# Design review: a minibinder for a RibD C-terminal domain protein

The target was a RibD C-terminal domain protein from Bacteroidales, and the sequence used may represent a single domain of it. The binding site combined an exposed helix, nonpolar at one end and charged toward the other, with a second helical patch and several nearby loops.

Target sequence: MATVQILAFITLDGYLAHRTTFPDLWGHPEKYGITRIREDALSRLDPEVSFISLTEWKRGHSGVYLAEATPETLPFTDSLLRFRMADELVLYILPCFQGEGSRLFEGSPDPSTWKLAGTRCFRGDVCRLHYRRVPGG

The starting design was a helical minibinder of 78 residues: GNEEVEALARRRARELGRPQDEIDLFAAFGLYMARLLREAKAAGDTEEIAAVKAEIEEFSTDLRDILLLVYDAVMREN

A model of the two together, with the target as the first chain:
Amino acid sequence: MATVQILAFITLDGYLAHRTTFPDLWGHPEKYGITRIREDALSRLDPEVSFISLTEWKRGHSGVYLAEATPETLPFTDSLLRFRMADELVLYILPCFQGEGSRLFEGSPDPSTWKLAGTRCFRGDVCRLHYRRVPGG
Amino acid sequence: GNEEVEALARRRARELGRPQDEIDLFAAFGLYMARLLREAKAAGDTEEIAAVKAEIEEFSTDLRDILLLVYDAVMREN
């Protein structure tokens, strides 16, 4: 069964980071492990995919399907969380307060439990957290 | 049949207070899961029946509630 993974870049105060924040990260994604995450993904999820089609795809395939959370894709990634279609979260925490913007969890996500599967620190005080959703929780 | 599964799913989604677009989605999931269950029953594939039920239990609270009703209805079919 394929894994649906959400990738997000979040400020300390919980907002999706503006592209003007930390230009070194956006200009050099390979230095932050971002390029590898994108290259290891079997496919990028189309935000217009139906959840029935996604459910069928997950049963018929293996590997990672990547959904990048941005203000433009937020309705889709919020729905993935709300309906428990997301299996993994890869969160880059940027060391700043933005004070405004969109949050990754603006909807009301269904309660669920997540296990920390990995952490890594990068240059510029950027931290990556990798969470996997706990089955049944 | 499918008319019964769709009606069951829509009724339960309305009882749970879900908006119309979610009611339509939940009915579509109900029909999809019913198809998987009927195919597994016809094949005598008890492992697949158990796998579908385990998958249903991993969905969100309201969708899981609805799909468990669909599961029970389909499993009662002869």
């Amino acid at each position: 069964m394929a894994t649906v993974q959400i990738l997000a870049f979040i400020t300390l105060d919980g907002y999706l980071a503006h592209r003007t924040t930390f230009p070194d990260l956006w200009g050099h994604p390979e230095k932050y492990g971002i390029t590898r995450i994108r290259e290891d993904a079997l496919s990028r999820l189309d935000p217009e995919v139906s959840f029935i089609s996604l459910t069928e795809w997950k049963r018929g395939h293996s590997g990672v399907y990547l959904a990048e959370a941005t203000p433009e894709t937020l309705p889709f990634t919020d729905s993935l969380l709300r309906f428990r279609m997301a299996d993994e979260l890869v969160l880059y925490i940027l060391p700043c307060f933005q004070g405004e913007g969109s949050r990754l969890f603006e909807g009301s996500p269904d309660p669920s439990t997540w296990k920390l599967a990995g952490t890594r620190c990068f240059r510029g005080d950027v931290c990556r957290l990798h969470y996997r959703r706990v089955p049944g929780g | 049949g499918n008319e019964e599964v769709e009606a069951l799913a829509r009724r339960r989604a309305r009882e749970l207070g879900r908006p119309q677009d979610e009611i339509d989605l939940f009915a579509a999931f109900g029909l999809y899961m019913a198809r998987l269950l009927r195919e597994a029953k016809a094949a005598g594939d008890t492992e697949e029946i158990a796998a579908v039920k385990a998958e249903i239990e991993e969905f969100s609270t309201d969708l899981r509630d609805i799909l468990l009703l669909v599961y029970d209805a389909v499993m009662r079919e002869n």

All structures and binding effects described here were predicted by computation, and none was measured in a laboratory.

At the start, binder helix 2 laid L25, F26, A28, F29 and Y32 across a largely nonpolar surface formed by target F51, I52, T55 and F83. Binder E22 and R35 made salt bridges with target R82 and E56, respectively. From helix 3, binder E48 and E55 paired with target R59, and E58 with target R133. Binder F59, S60 and T61, leading into helix 4, met target F83 to M85 and D110.

Each round made one swap in the parent sequence, meaning the best design up to that point, and was judged against it.

## Helix 2 and its neighbouring helices

Round 1 tried E3P. With this swap in place, predicted binding was about the same as for the parent sequence. Binder position 3 lay at the beginning of helix 1, where neither residue made lasting contact with the target. Proline is often tolerated in the first turn of a helix, which may explain the neutral result. The parent kept E3.

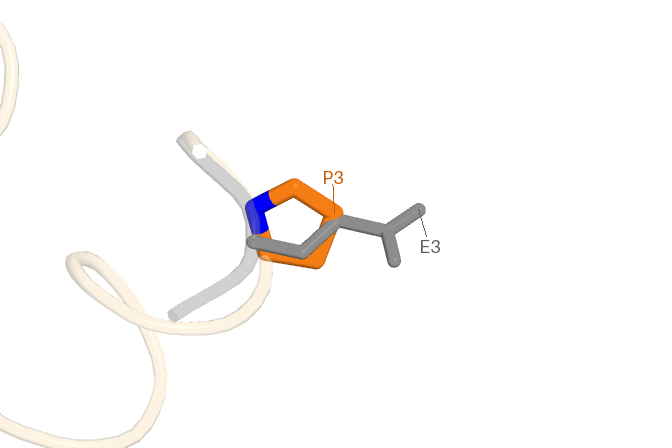
E3P is shown with the old side chain in gray and the new one in orange; target residues, blue in these close-ups, were too distant to be drawn here. Each close-up shows one of several predicted models, with close polar atoms joined by dashes; the text counts only contacts that most of the models share.

In round 2, L36T lowered predicted binding. Binder L36, on helix 2, had rested against target R59, whose long hydrocarbon stem offers a surface for nonpolar packing. The variant could not be placed on the target with confidence, so its contacts were unknown. Threonine is shorter, more polar and less suited to a helix, and any of these traits could have contributed. L36 stayed.

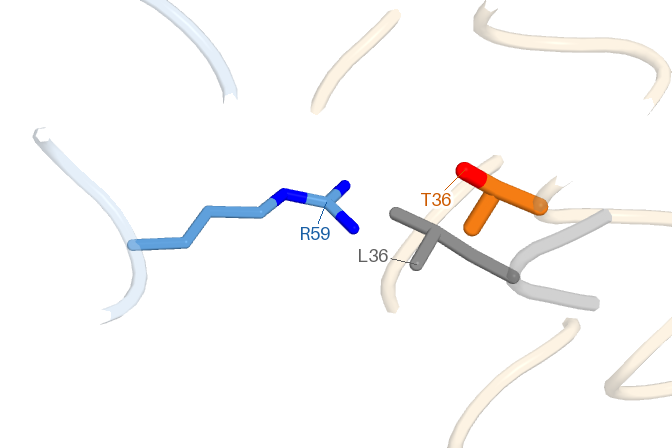
L36T is shown beside target R59.

After M33F in round 3, the binder was predicted to bind more tightly. Binder M33, on helix 2, had no persistent target contact, whereas F33 just grazed target T55. Binder E55 also gained packing against target M1. So light a touch suggested that the ring helped indirectly, perhaps by firming up the binder behind its contact face. M33F was carried forward.

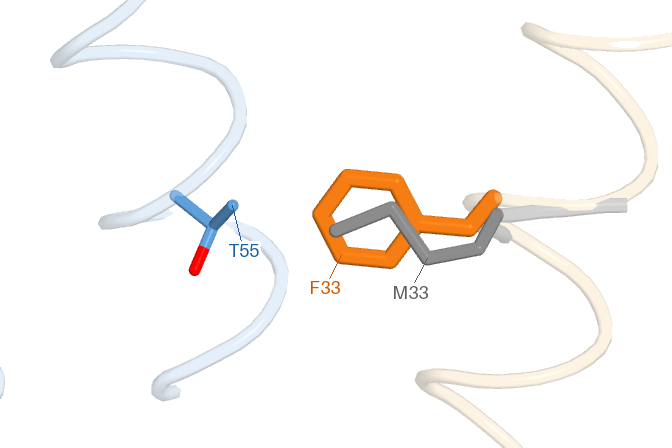
M33F is shown with target T55.

Round 4 assessed V52D, and its predicted binding was far weaker than that of the parent. Binder V52, on helix 3, had only brushed target R59, and the aspartate variant yielded no reliable model of the complex. An acid near an arginine can look attractive, but the valine may have served mainly in the binder's own packing, where a charge would be costly. The swap was dropped.

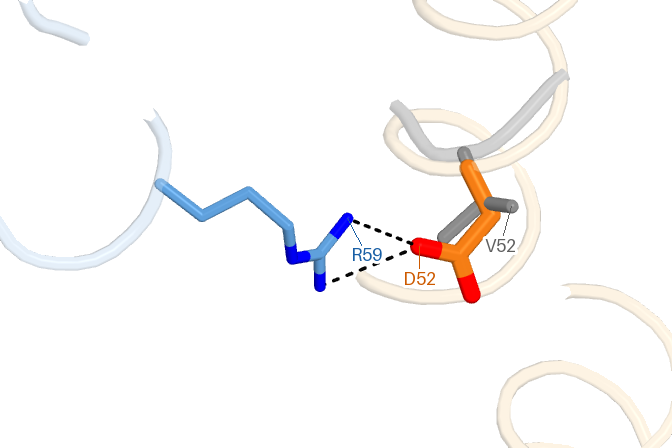
V52D is shown near target R59.

The A28F variant of round 5, modelled with the target, appeared to be a far weaker binder. Binder A28, on helix 2, had sat against target I52. With phenylalanine there, the binder's placement became uncertain and no new contacts could be trusted. A broad, rigid ring may have been hard to accommodate beside I52, even though both side chains are nonpolar. The parent retained A28.

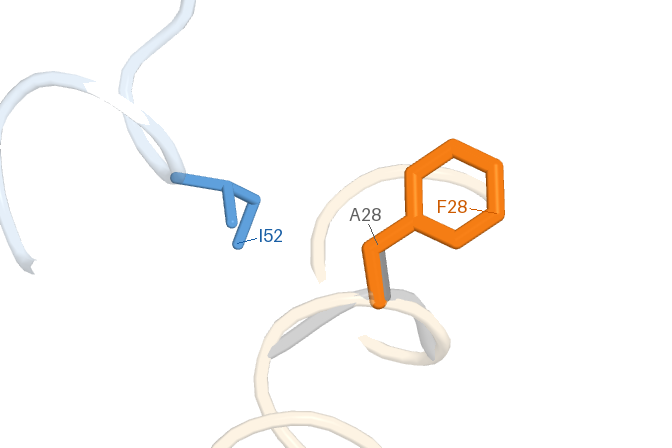
A28F is shown beside target I52, with the variant laid onto the earlier design's pose.

With F33L in place in round 6, computed binding was weaker than for the parent. The light contact between binder F33 and target T55 disappeared, and leucine made no stable replacement. Since both methionine and leucine fared worse than phenylalanine, the position seemed to benefit from the ring's size or flat shape as well as its nonpolar character. F33 remained.

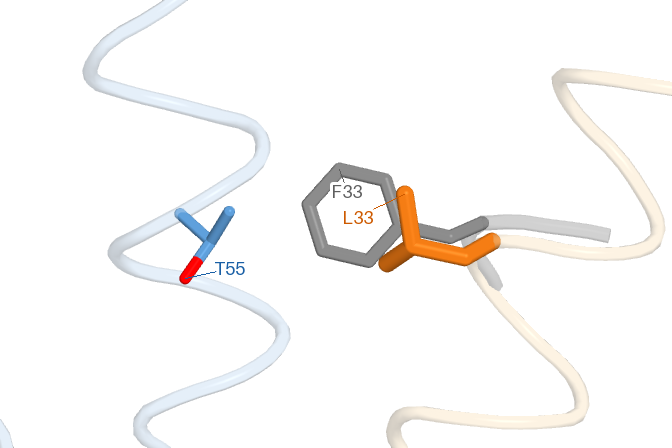
F33L is shown next to target T55.

In round 7, A28M sharply lowered predicted binding. Binder A28 had packed against target I52, but the methionine variant had no dependable bound arrangement. Methionine is flexible, so rigidity alone could not account for both unfavorable swaps here. Added nonpolar bulk might have been the shared problem, although the contacts could not settle that. The swap was set aside.

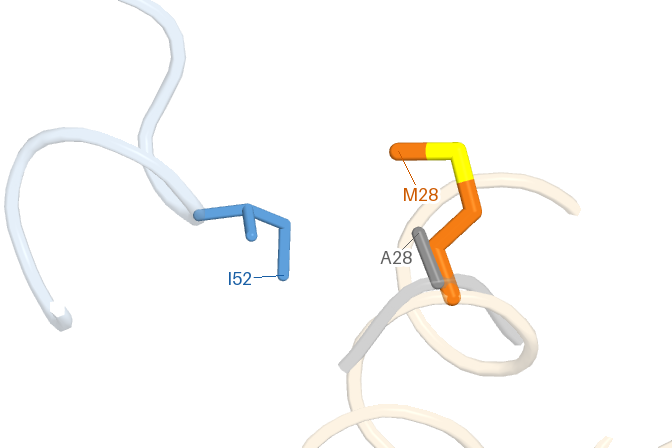
A28M is shown with target I52.

## Helix 4 and the loop leading into it

After I66V in round 8, the binder was expected to bind more tightly. Neither residue at this position on binder helix 4 held a contact with the target, so the interface offered no direct explanation. Trimming a single carbon may have eased packing within the binder. I66V joined M33F in the parent sequence.

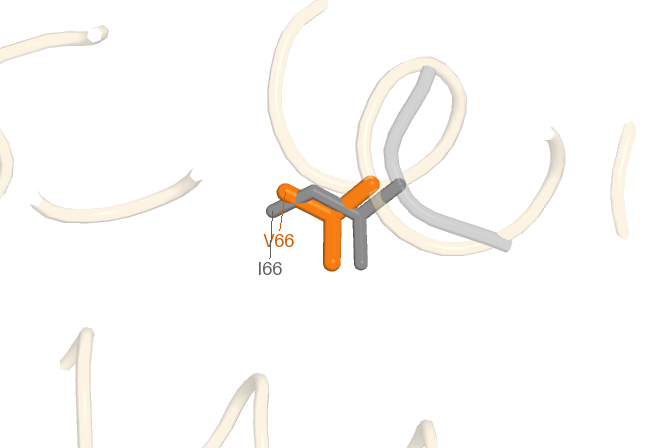
I66V is shown with no target residue near enough to be drawn.

Round 9 examined S60D, whose modelled binding was weaker than that of the parent. In the parent, binder loop residue S60 packed against target F83 and D110 and formed a backbone-to-backbone hydrogen bond with F83. Aspartate preserved the packing but lost that bond. It also brought a negative charge up to target D110, and repulsion may have nudged the loop out of position. S60 was kept.

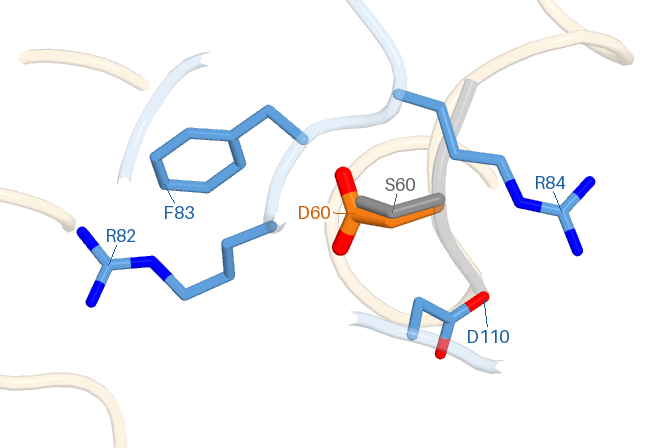
S60D is shown among target R82, F83, R84 and D110.

The T61S variant of round 10 was seemingly a weaker binder in the modelled complex. Binder T61, at the start of helix 4, hydrogen-bonded to target D110 through both its backbone and its side chain. Serine did the same, so the contacts did not explain the decline. Threonine's extra methyl group may have helped hold the hydroxyl in a useful orientation. T61 stayed.

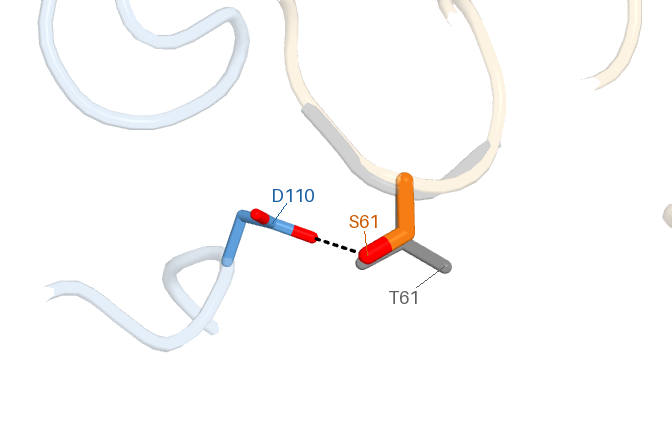
T61S is shown with target D110.

## The face along target I52, and helix 4 again

With A28K in place in round 11, predicted binding was stronger than for the parent. Binder K28 packed against target I52, as alanine had, and no new salt bridge appeared. Side-chain length alone therefore could not explain the results with phenylalanine and methionine. Lysine may have laid its stem along I52 while keeping its charged tip in water, which would suit the edge of a nonpolar patch. A28K was carried forward.

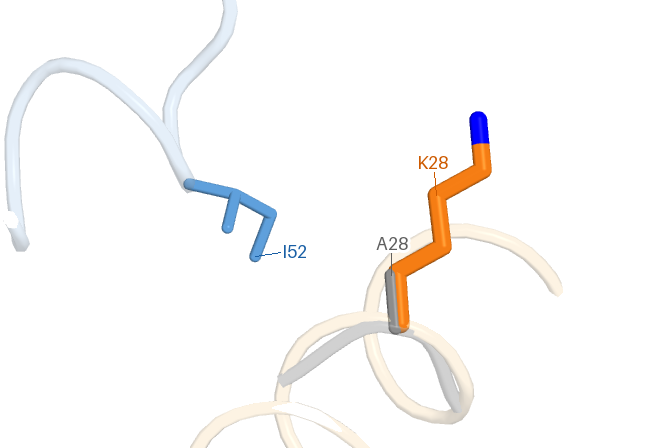
A28K is shown against target I52.

In round 12, Y32V greatly reduced computed binding. Binder Y32, on helix 2, had spanned target I52, T55 and E56, whereas valine barely reached I52 and E56. Binder F33 now packed against T55, but that evidently did not compensate. The tyrosine ring probably supplied a breadth of cover across the target helix that a short, branched side chain could not match. Y32 was retained.

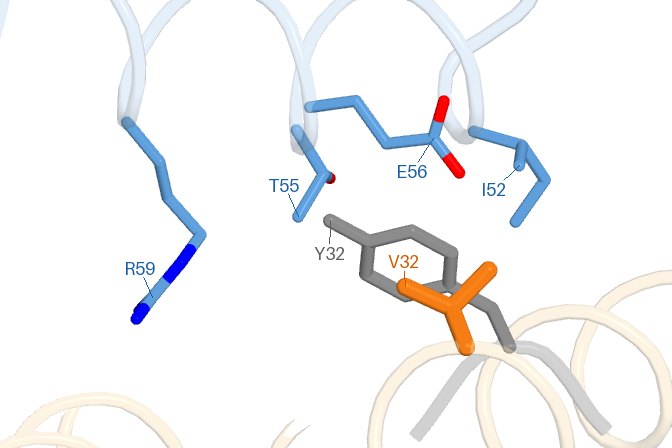
Y32V is shown facing target I52, T55, E56 and R59.

After D65N in round 13, the binder was predicted to hold the target more tightly. Neither side chain at this position on binder helix 4 made a sustained target contact, leaving the cause open. The swap removed a negative charge with little change in shape, which may have relieved repulsion within the acidic binder or at a distance from the target. D65N entered the parent sequence.

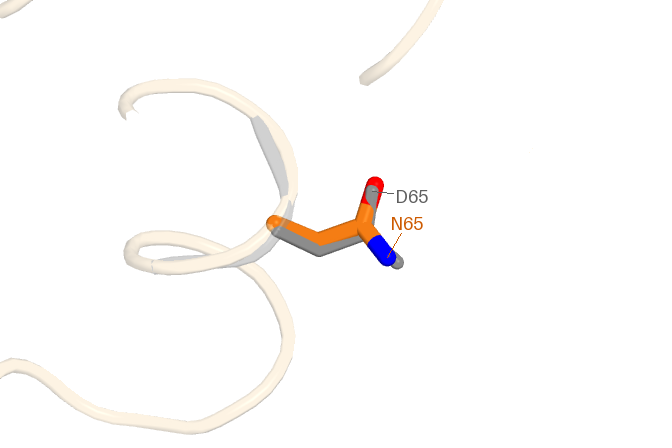
D65N is shown without target residues, as none lay close enough.

## Helix 3 and the flanks of the interface

Round 14 tested E55A, and its predicted binding fell far below that of the parent. Binder E55, on helix 3, had formed a salt bridge with target R59 and packed against both R59 and M1. Alanine kept none of this. Binder F29 also lost contact with target M85, and binder Y32 with target T55. These wider losses suggested that the glutamate helped seat helix 2 as well as its own helix. E55 stayed.

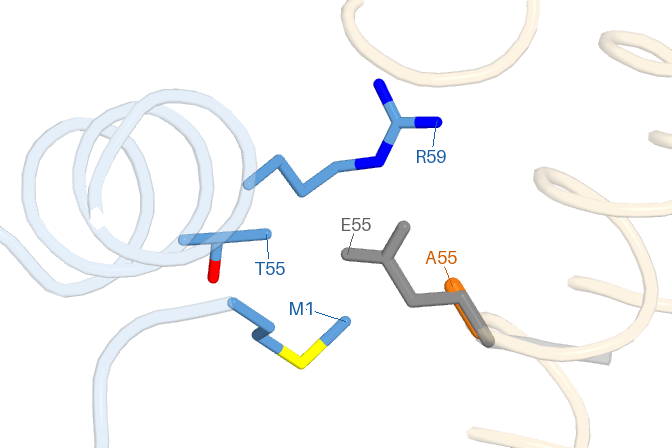
E55A is shown with target M1, T55 and R59.

The E48W variant of round 15, modelled on the target, looked like a much weaker binder. Binder E48, also on helix 3, had made its own salt bridge with target R59. Tryptophan can stack against arginine, but here it found no stable target contact. Packing was also lost between binder F29 and target M85, binder L36 and target R59, and binder E55 and target M1. The missing charge, the added bulk or both may have shifted the interface. E48 remained.

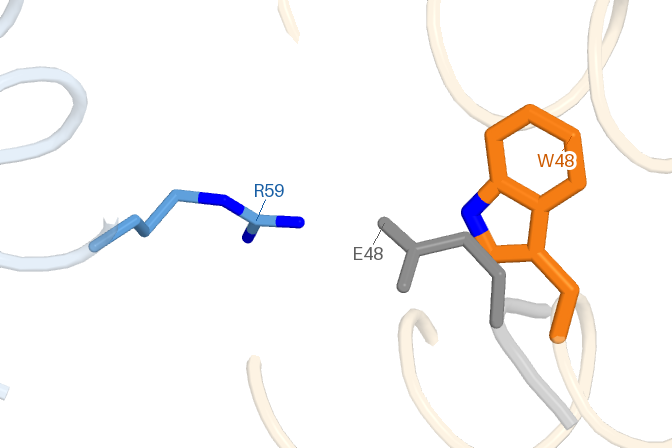
E48W is shown near target R59.

With F59N in place in round 16, binding was predicted to be far weaker than for the parent. Binder F59, in the loop after helix 3, had packed against target M85, while asparagine only skimmed target R84. Binder L25 gained contact with target I52, but binder L36 and E55 lost their packing against target R59 and M1, respectively. The backbone hydrogen bond from binder S60 to target F83 also went. The ring probably anchored the loop in a way a small polar amide could not, and F59 was kept.

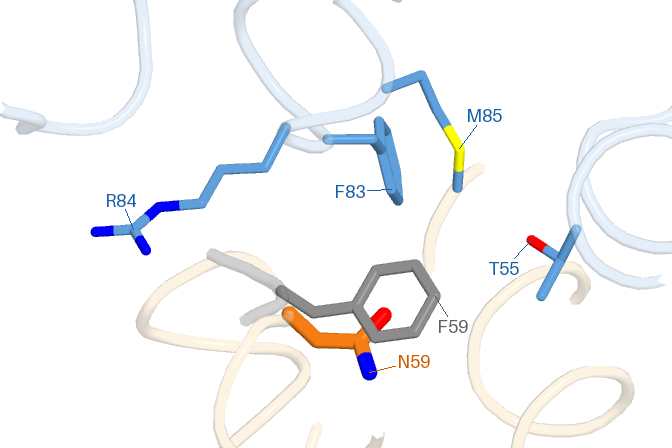
F59N is shown among target T55, F83, R84 and M85.

In round 17, D24A lowered predicted binding. Binder position 24 lay early in helix 2, and neither residue engaged the target consistently, so the contacts gave no reason for the result. The aspartate may have supported the binder's own structure. Set beside D65N, this suggested that removing an acid outside the contact surface was no general recipe. The parent kept D24.

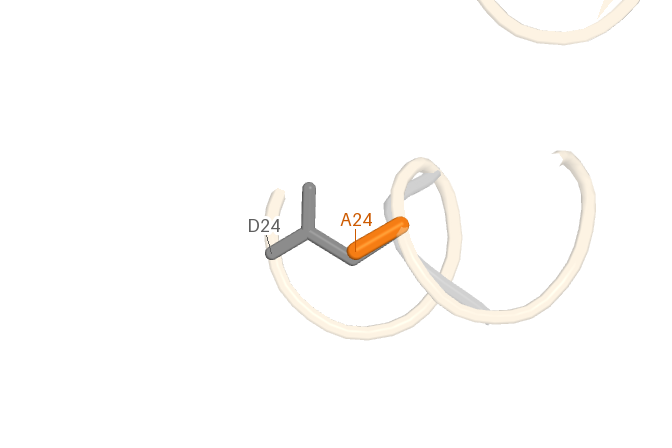
D24A is shown with no target residue within drawing range.

## The resulting design

The best design carried A28K+M33F+D65N+I66V. Its predicted binding was far stronger than that of the starting design, and its interface was modelled with confidence.

Final sequence: GNEEVEALARRRARELGRPQDEIDLFAKFGLYFARLLREAKAAGDTEEIAAVKAEIEEFSTDLRNVLLLVYDAVMREN

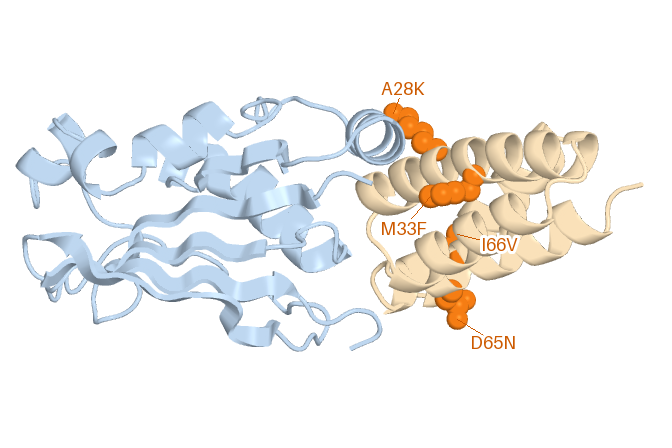
The whole final complex is shown with the target in pale blue, the binder in pale orange and the side chains that differ from the start as orange spheres.

## What this target wants from a binder

The predictions favored a broad nonpolar face over target F51, I52, T55, F83 and M85. Binder Y32 and F59 appeared central, since replacing either ring with a small side chain carried a large predicted cost. Binder L25, F26 and F29 completed that face but were never varied, nor were the salt bridges from binder E22, R35 and E58.

Around target R59, the predictions favored glutamates at binder positions 48 and 55, with nonpolar support from L36 and V52. Near target D110, they preferred the small, neutral binder S60 and the hydrogen-bonding T61. Beside target I52, lysine was the best residue tried at binder position 28. Phenylalanine at 33, asparagine at 65, valine at 66 and aspartate at 24 were also preferred, despite little or no target contact.

The predictions argued against phenylalanine or methionine at binder position 28, aspartate at 52 or 60, and shrinking the side chains at 32, 36, 59 or 61. They also favored keeping both acidic partners of target R59, whose replacement cost contacts elsewhere in the modelled interface.